Shaping a nanobody against a DUF3343 domain-containing protein

The surface this nanobody covers is formed by two helical stretches and a short loop, with a mixture of charged, polar and greasy side chains. It belongs to a DUF3343 domain-containing protein from Eubacteriales. The structures and outcomes that follow are a structural model's predictions, plausible but never checked by measurement.

Target sequence: MDYYLAIYSSVTLATRVQRQLGYEGENVGMLHTPRSISKGGCSYALRFKKNKLPIVKKVSEQLGIKIKGIYKEIGNDCYKAYEQV

Starting nanobody: QVKLEESGGGSVQTGGSLRLTCAASGRTSSGLAMGWFRQAPGKEREFVSGISAFGSRTGYADSVKGRFTISRDNAKNTVDLQMNSLKPEDTAIYYCAAIRDFRGLRNEEAYEYWGQGTQVTVSS

Predicted structure:
């Protein structure tokens, strides 16, 4: 099961994208950006299966909200790592 | 402030096809899910089909599944309903409507914007 993170610069921006995805019928998770990939400041990520990446990008673009980075989630429940895509 | 205009209605024989188009215009017309409803004489208006704002989800009434196909073109800001294998019971005024949240697609009362309707008549 491949999961991806899309990083946003604030919780407000991530929430706006998540809400519009919800209106589309797409349920995605939200979390603080993992420290291992944080580039400073407070940032938030949406977490979703690989097949939702196109709609996440599309909704973000339509709202004028920049995705700061996209990462593939690697590893298992005990330890997760992230690879920039 | 969203304006919806239906087109493509008309008369056909049983087994025929029609394609309805709903053109959306106005501020915030993008980002809306769209639904088609129909009302036959003497009946309550009923849900026919709908599509999410970015086209990732669709819904159909049981009575039209397999015969009708909904699609959208967000560059043209239009939604189409392809109606195949038409039957006399499909005769109705067809209304295009818009709703923000696709999860309310089948709830007529949740729709914020409505078109004027277009007549579809299917003769035997």
């Amino acid at each position: 099961m491949d999961y991806y993170l899309a990083i946003y610069s604030s919780v407000t921006l991530a929430t706006r994208v998540q809400r519009q995805l919800g209106y589309e019928g797409e349920n995605v998770g939200m979390l603080h950006t993992p420290r291992s990939i944080s580039k400073g400041g407070c940032s938030y990520a949406l977490r979703f299966k690989k097949n939702k990446l196109p709609i996440v990008k599309k909704v973000s673009e339509q709202l004028g909200i920049k995705i700061k980075g996209i990462y593939k989630e690697i590893g298992n429940d005990c330890y997760k790592a992230y690879e920039q895509v | 402030q969203v304006k919806l205009e239906e087109s493509g209605g008309g008369s056909v024989q049983t087994g025929g096809s029609l394609r309805l188009t709903c053109a959306a215009s106005g501020r915030t017309s993008s980002g809306l899910a769209m639904g088609w409803f129909r009302q036959a004489p003497g009946k309550e208006r009923e849900f026919v089909s709908g599509i999410s704002a970015f086209g990732s989800r669709t819904g159909y009434a049981d009575s039209v599944k397999g015969r009708f196909t909904i699609s959208r073109d967000n560059a043209k800001n239009t939604v189409d309903l392809q109606m195949n294998s038409l039957k006399p019971e499909d005769t109705a005024i067809y209304y295009c409507a818009a709703i923000r949240d696709f999860r309310g697609l089948r709830n007529e009362e949740a729709y914020e914007y409505w078109g004027q309707g277009t007549q579809v008549t299917v003769s035997s």

Residues are numbered sequentially along each chain, without an antibody numbering scheme. Mutations are always in the binder, and each trial is compared with the working design, the best so far.

In the starting design, Gly55 in CDR2 hydrogen-bonds through its backbone to target Glu24, and Arg100 in CDR3 rests against target Tyr23. What does G55L/R100Y do?

Prediction: Affinity falls sharply, and no reliable pose emerges. Leucine may crowd a turn that needs glycine, or the lost positive charge may matter.

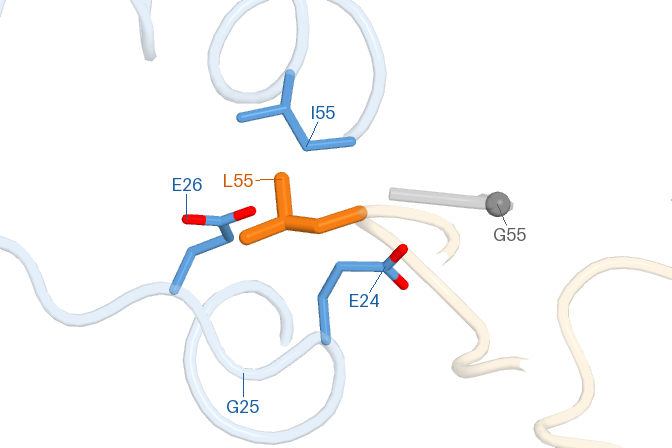
G55L overlaid on the earlier pose near target Glu24, Gly25, Glu26 and Ile55, with the old residue gray, the new orange and the target blue. Each close-up shows one of several predicted models, with close polar atoms joined by dashes; the discussion ignores those that don't recur across predictions.

Ser30 in CDR1 only grazes target Gln62, while Arg100 lies against target Tyr23. How does S30T/R100M fare?

Prediction: It is expected to hurt, and the binder's placement becomes uncertain. Methionine keeps a long side chain but no charge, a possible cause.

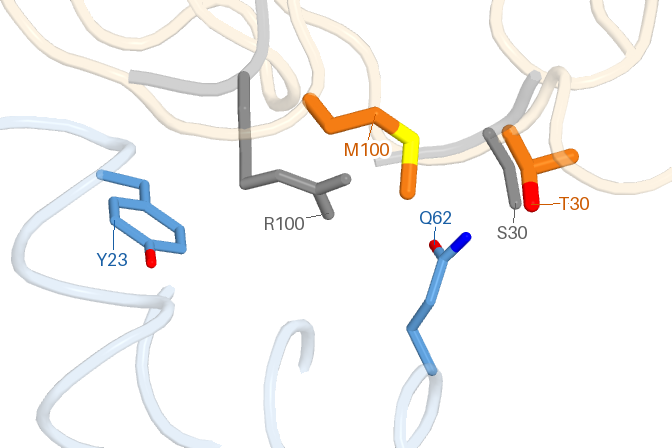
S30T/R100M overlaid on the earlier pose, with target Tyr23 and Gln62.

In CDR3, Asp101 leans on target Tyr23, and Arg103 touches target Gly22 and hydrogen-bonds to its backbone. What follows from D101G/R103K?

Prediction: Binding is reduced, with no trustworthy pose. Glycine may loosen the loop, and lysine lacks arginine's broad, flat hydrogen-bonding group.

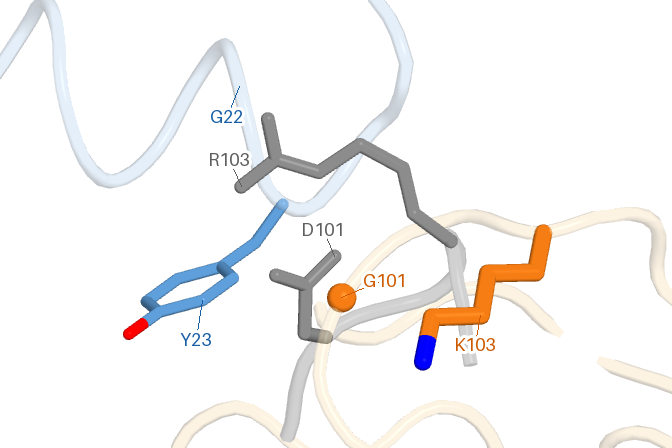
D101G/R103K beside target Gly22 and Tyr23.

Thr28 in CDR1 has no lasting target contact. Arg57 in CDR2 touches target Gly25, bonds to its backbone and forms a salt bridge with target Glu26. What about T28G/R57K?

Prediction: Binding is essentially unchanged, and the working design stays. Lysine keeps the hydrogen bond and salt bridge, apparently enough here, although binder Ser56 loses its bond to Glu26.

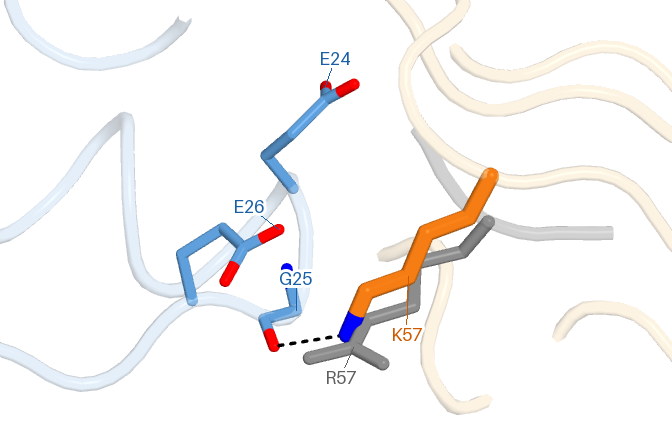
R57K beside target Glu24, Gly25 and Glu26.

Gly31 in CDR1 brushes target Gln20. Phe54 in CDR2 spreads across target Gln20, Glu24, Ile55, Lys58, Val59 and Gln62. What comes of G31T/F54A?

Prediction: Affinity rises, and both mutations are carried forward. The backbone of Thr31 bonds to target Gln20, that of Ala54 to Glu24 and Lys58, and that of Ala53 now also to Gln62. Binder Arg57 gains a bond to the Glu24 backbone, while Gly55 and Ser56 lose their backbone bonds to that residue. Removing the ring may let CDR2 settle differently against the helices.

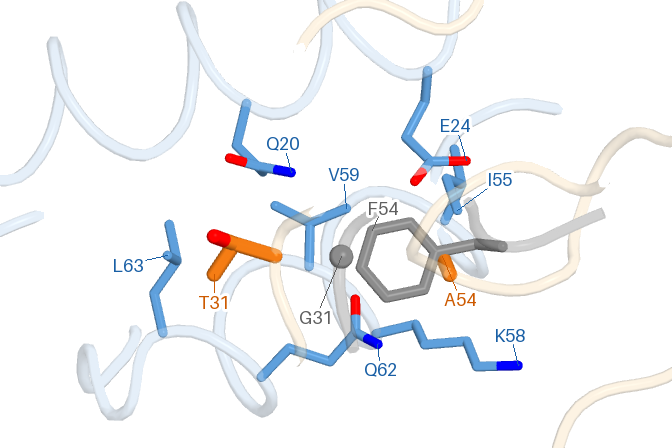
G31T/F54A with target Gln20, Glu24, Ile55, Lys58, Val59, Gln62 and Leu63.

Ile99 and Leu105 in CDR3 make no steady contact with the target. What happens with I99L/L105A?

Prediction: Binding is improved, and both join the working design. Neither new residue engages the target, so the contacts offer no explanation.

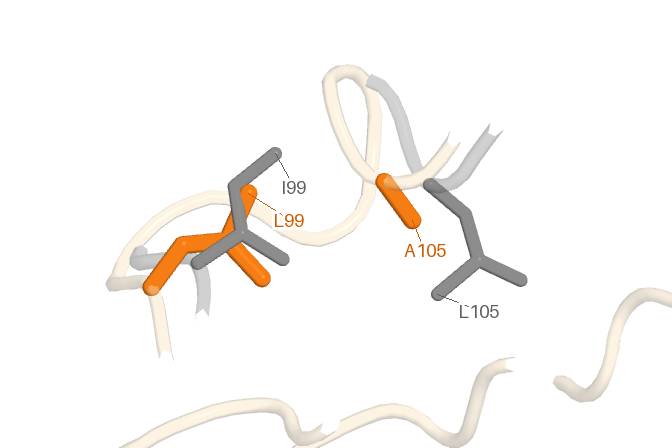
I99L/L105A, with no target residue close enough to draw.

Asp101 sits against target Tyr23, and its neighbor Phe102 pairs with that tyrosine backbone to backbone. How does D101S/F102H compare?

Prediction: Affinity decreases steeply, although both contacts survive. Perhaps the original side chains support the loop's shape, which the target contacts would not reveal.

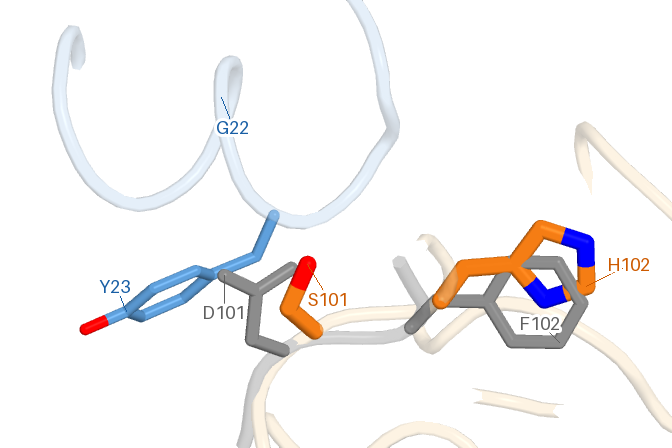
D101S/F102H beside target Gly22 and Tyr23.

Ala54 touches target Glu24 and Lys58 and bonds to both through its backbone, while Asp101 meets target Tyr23. What is the effect of A54Y/D101N?

Prediction: The pair is computed to be unfavorable. Tyrosine recovers phenylalanine's broad packing, and Asn101 still meets Tyr23. Binder Gly55 and Ser56 regain their backbone bonds, but Ala53 loses its bond to target Gln62, Arg57 to Glu24 and Arg103 to Gly22. A ring seems to restore the earlier CDR2 arrangement, though the lost charge at 101 could also be responsible.

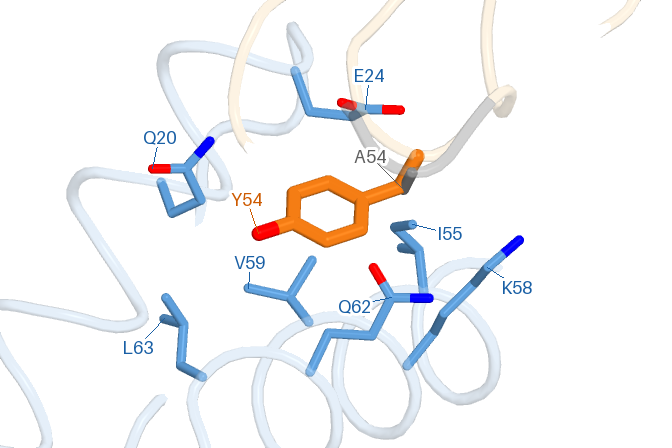
A54Y with target Gln20, Glu24, Ile55, Lys58, Val59 and Gln62.

Ser56 in CDR2 hydrogen-bonds to target Glu24, and Asp101 contacts target Tyr23. Where does S56A/D101E lead?

Prediction: Binding is greatly reduced. Ala56 has no hydroxyl to offer Glu24. Glu101 keeps its charge and contact, but binder Arg103 loses its bond to target Gly22, so length at 101 may count too.

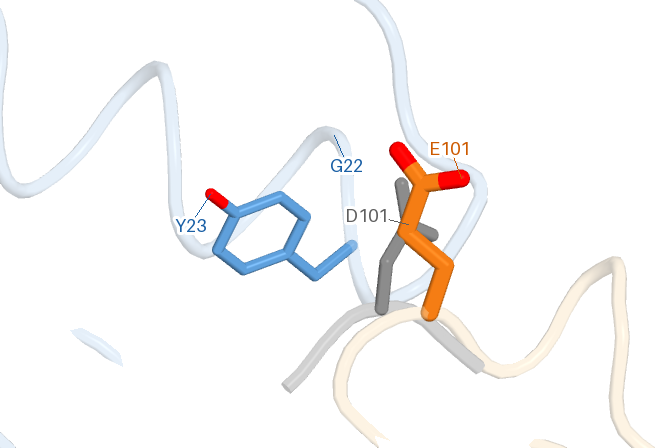
D101E beside target Gly22 and Tyr23.

The backbone of Ala53 bonds to target Glu24 and Gln62, and that of Ala54 to Glu24 and Lys58. What does A53V/A54S bring?

Prediction: A large fall in affinity. Those bonds persist and Ser54 adds another to Glu24, but binder Thr31 loses its bond to target Gln20, Ser56 to Glu24 and Arg57 to Gly25. Even modest extra bulk may displace this snug loop.

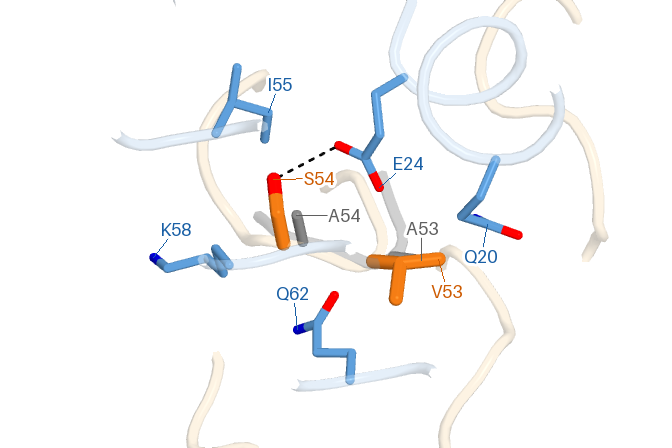
A53V/A54S with target Gln20, Glu24, Ile55, Lys58 and Gln62.

Arg100 rests on target Tyr23, while Arg103 bonds to target Gly22 and lies against it and Gly25. What about R100E/R103Q?

Prediction: It is expected to hurt. Glu100 adds a hydrogen bond to Tyr23, and Gln103 keeps the Gly22 bond but loses the packing. Making the loop more negative probably suits a patch bearing Glu24 and Glu26 poorly.

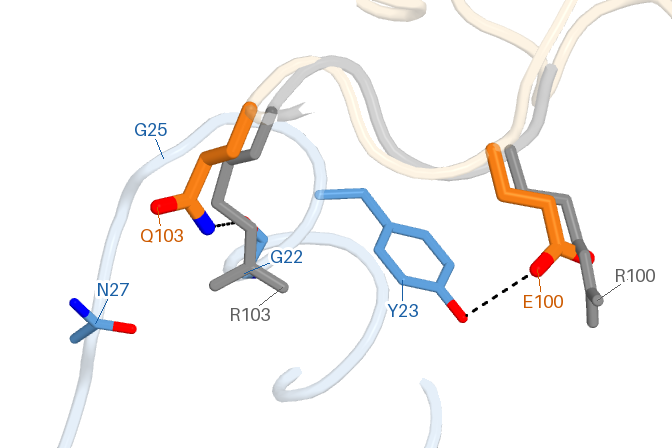
R100E/R103Q with target Gly22, Tyr23, Gly25 and Asn27.

Ser52 in CDR2 hydrogen-bonds to target Glu24, and Arg103 covers target Gly22 and Gly25. How does S52Y/R103K fare?

Prediction: Affinity drops heavily, and the model finds no dependable pose. Tyrosine may be too large for serine's place, and lysine may again be a poor substitute at 103.

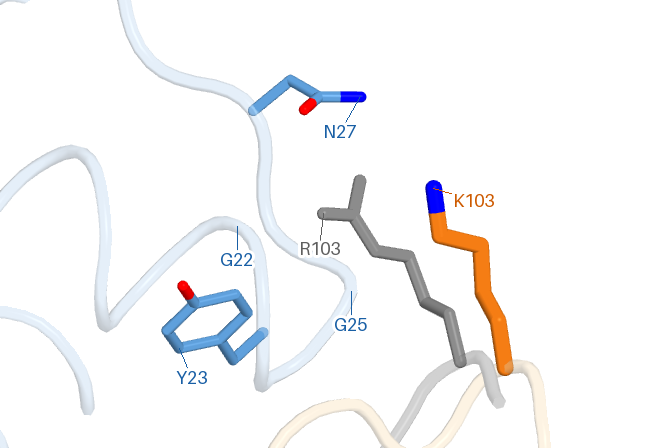
R103K with target Gly22, Tyr23, Gly25 and Asn27.

Ser30 skims target Gln62, while Thr31, Ser56 and Arg103 bond to target Gln20, Glu24 and Gly22, respectively. What happens with S30G/T31S/S56G/R103I?

Prediction: The set is computed to be strongly unfavorable, leaving the pose unresolved. Losing the hydrogen-bonding side chains at 56 and 103 is a plausible cause.

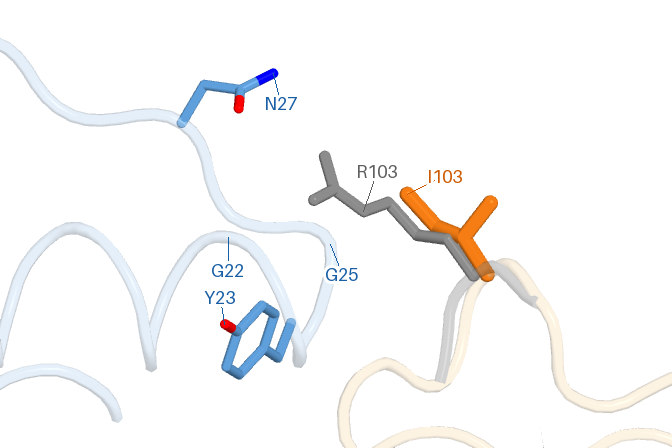
R103I overlaid on the earlier pose, with target Gly22, Tyr23, Gly25 and Asn27.

Ser30 lightly touches target Gln62, and Gly104 in CDR3 has no steady contact. What follows from S30G/G104R?

Prediction: Affinity increases, and both mutations are kept. Contacts at these positions stay the same. Longer-range attraction between Arg104 and the target's glutamates is possible, but conjectural.

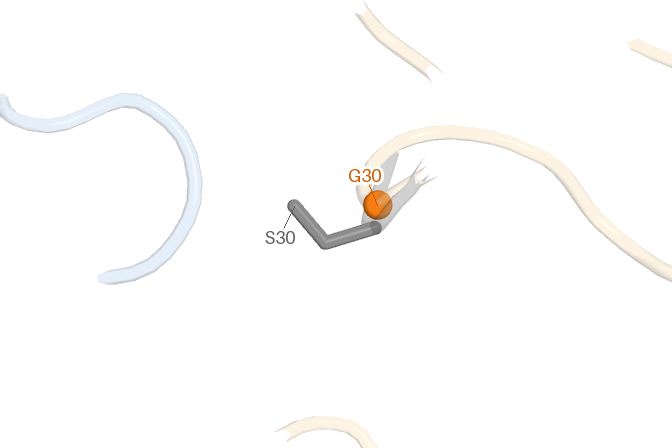
S30G, with no target residue close enough to draw.

Ala54 nestles against target Glu24 and Lys58, and the Phe102 backbone bonds to target Tyr23. What does A54R/F102W do?

Prediction: Binding is much reduced, and no convincing pose remains. Both residues grow, and arginine would bring positive charge near Lys58, so crowding or repulsion may be responsible.

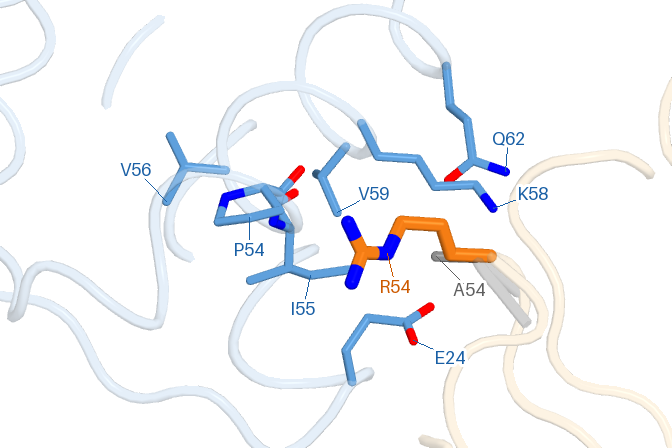
A54R overlaid on the earlier pose, with target Glu24, Ile55, Lys58, Val59 and Gln62.

Gly30 grazes target Gln62, Ala53 bonds to target Glu24 and Gln62, Ser56 bonds to Glu24, and Arg100 touches target Tyr23. How does G30S/A53N/S56N/R100T compare?

Prediction: It is expected to hurt badly, with no settled placement. The asparagines may overfill the space around Glu24, while threonine removes the charge at 100.

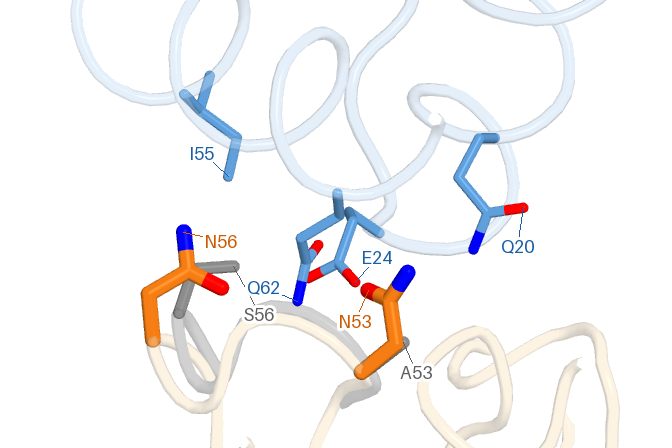
A53N/S56N overlaid on the earlier pose, with target Gln20, Glu24, Ile55 and Gln62.

Thr28 in CDR1 and Glu109 in CDR3 lack steady contacts, the Thr31 backbone bonds to target Gln20, and Arg100 lies on target Tyr23. What comes of T28G/T31L/R100K/E109A?

Prediction: Binding is improved, and all four are carried forward. Leu31 keeps the backbone bond and adds packing against target Gln62 and Leu63, while Lys100 preserves both charge and contact. Gly28 and Ala109 remain uninvolved. The new greasy contact and the loss of a negative charge may each contribute.

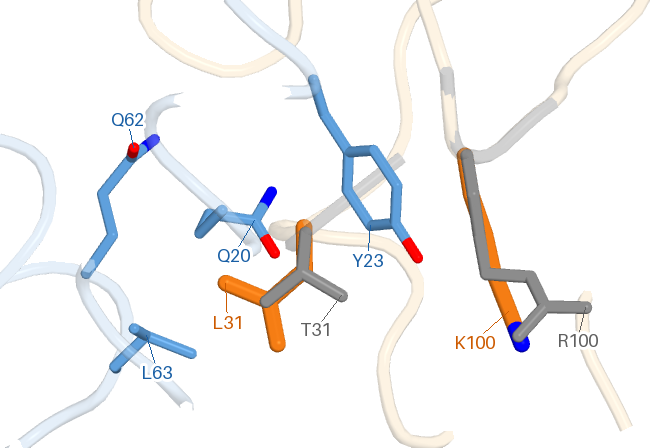
T31L/R100K with target Gln20, Tyr23, Gln62 and Leu63.

This is the best design overall, with a confidently modelled interface and predicted binding far better than at the start.

Final nanobody: QVKLEESGGGSVQTGGSLRLTCAASGRGSGLLAMGWFRQAPGKEREFVSGISAAGSRTGYADSVKGRFTISRDNAKNTVDLQMNSLKPEDTAIYYCAALKDFRRARNEAAYEYWGQGTQVTVSS

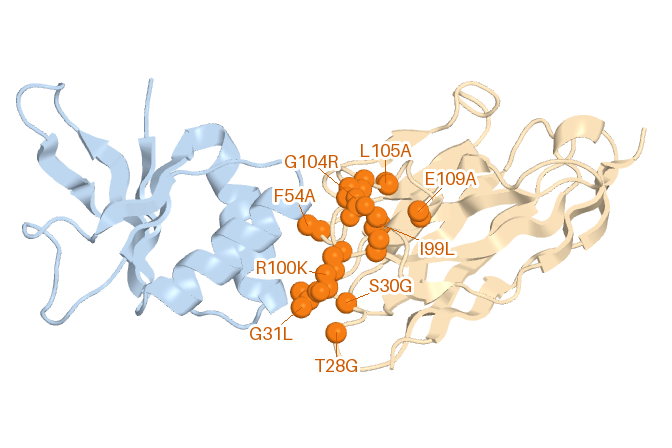
The final complex, with the target pale blue, the binder pale orange and side chains that differ from the start as orange spheres.

What, then, does this target want? Because the mutations came in groups, each preference is an inference. The predictions favor a compact CDR2 around target Glu24: serine hydroxyls at 52 and 56, glycine at 55, and alanines at 53 and 54 whose backbones also reach target Gln62 and Lys58. Arginine or lysine at 57 pairs with target Glu26. In CDR1, they favor leucine at 31, against target Gln62 and Leu63.

In CDR3, they favor a long, positive side chain at 100 and aspartate at 101, both against target Tyr23, followed by phenylalanine at 102 and arginine at 103 over target Gly22 and Gly25. They weigh against bulk at binder positions 52 to 56, removing the hydroxyl at 56, losing the positive charge at 100, and even conservative replacements at 101 to 103.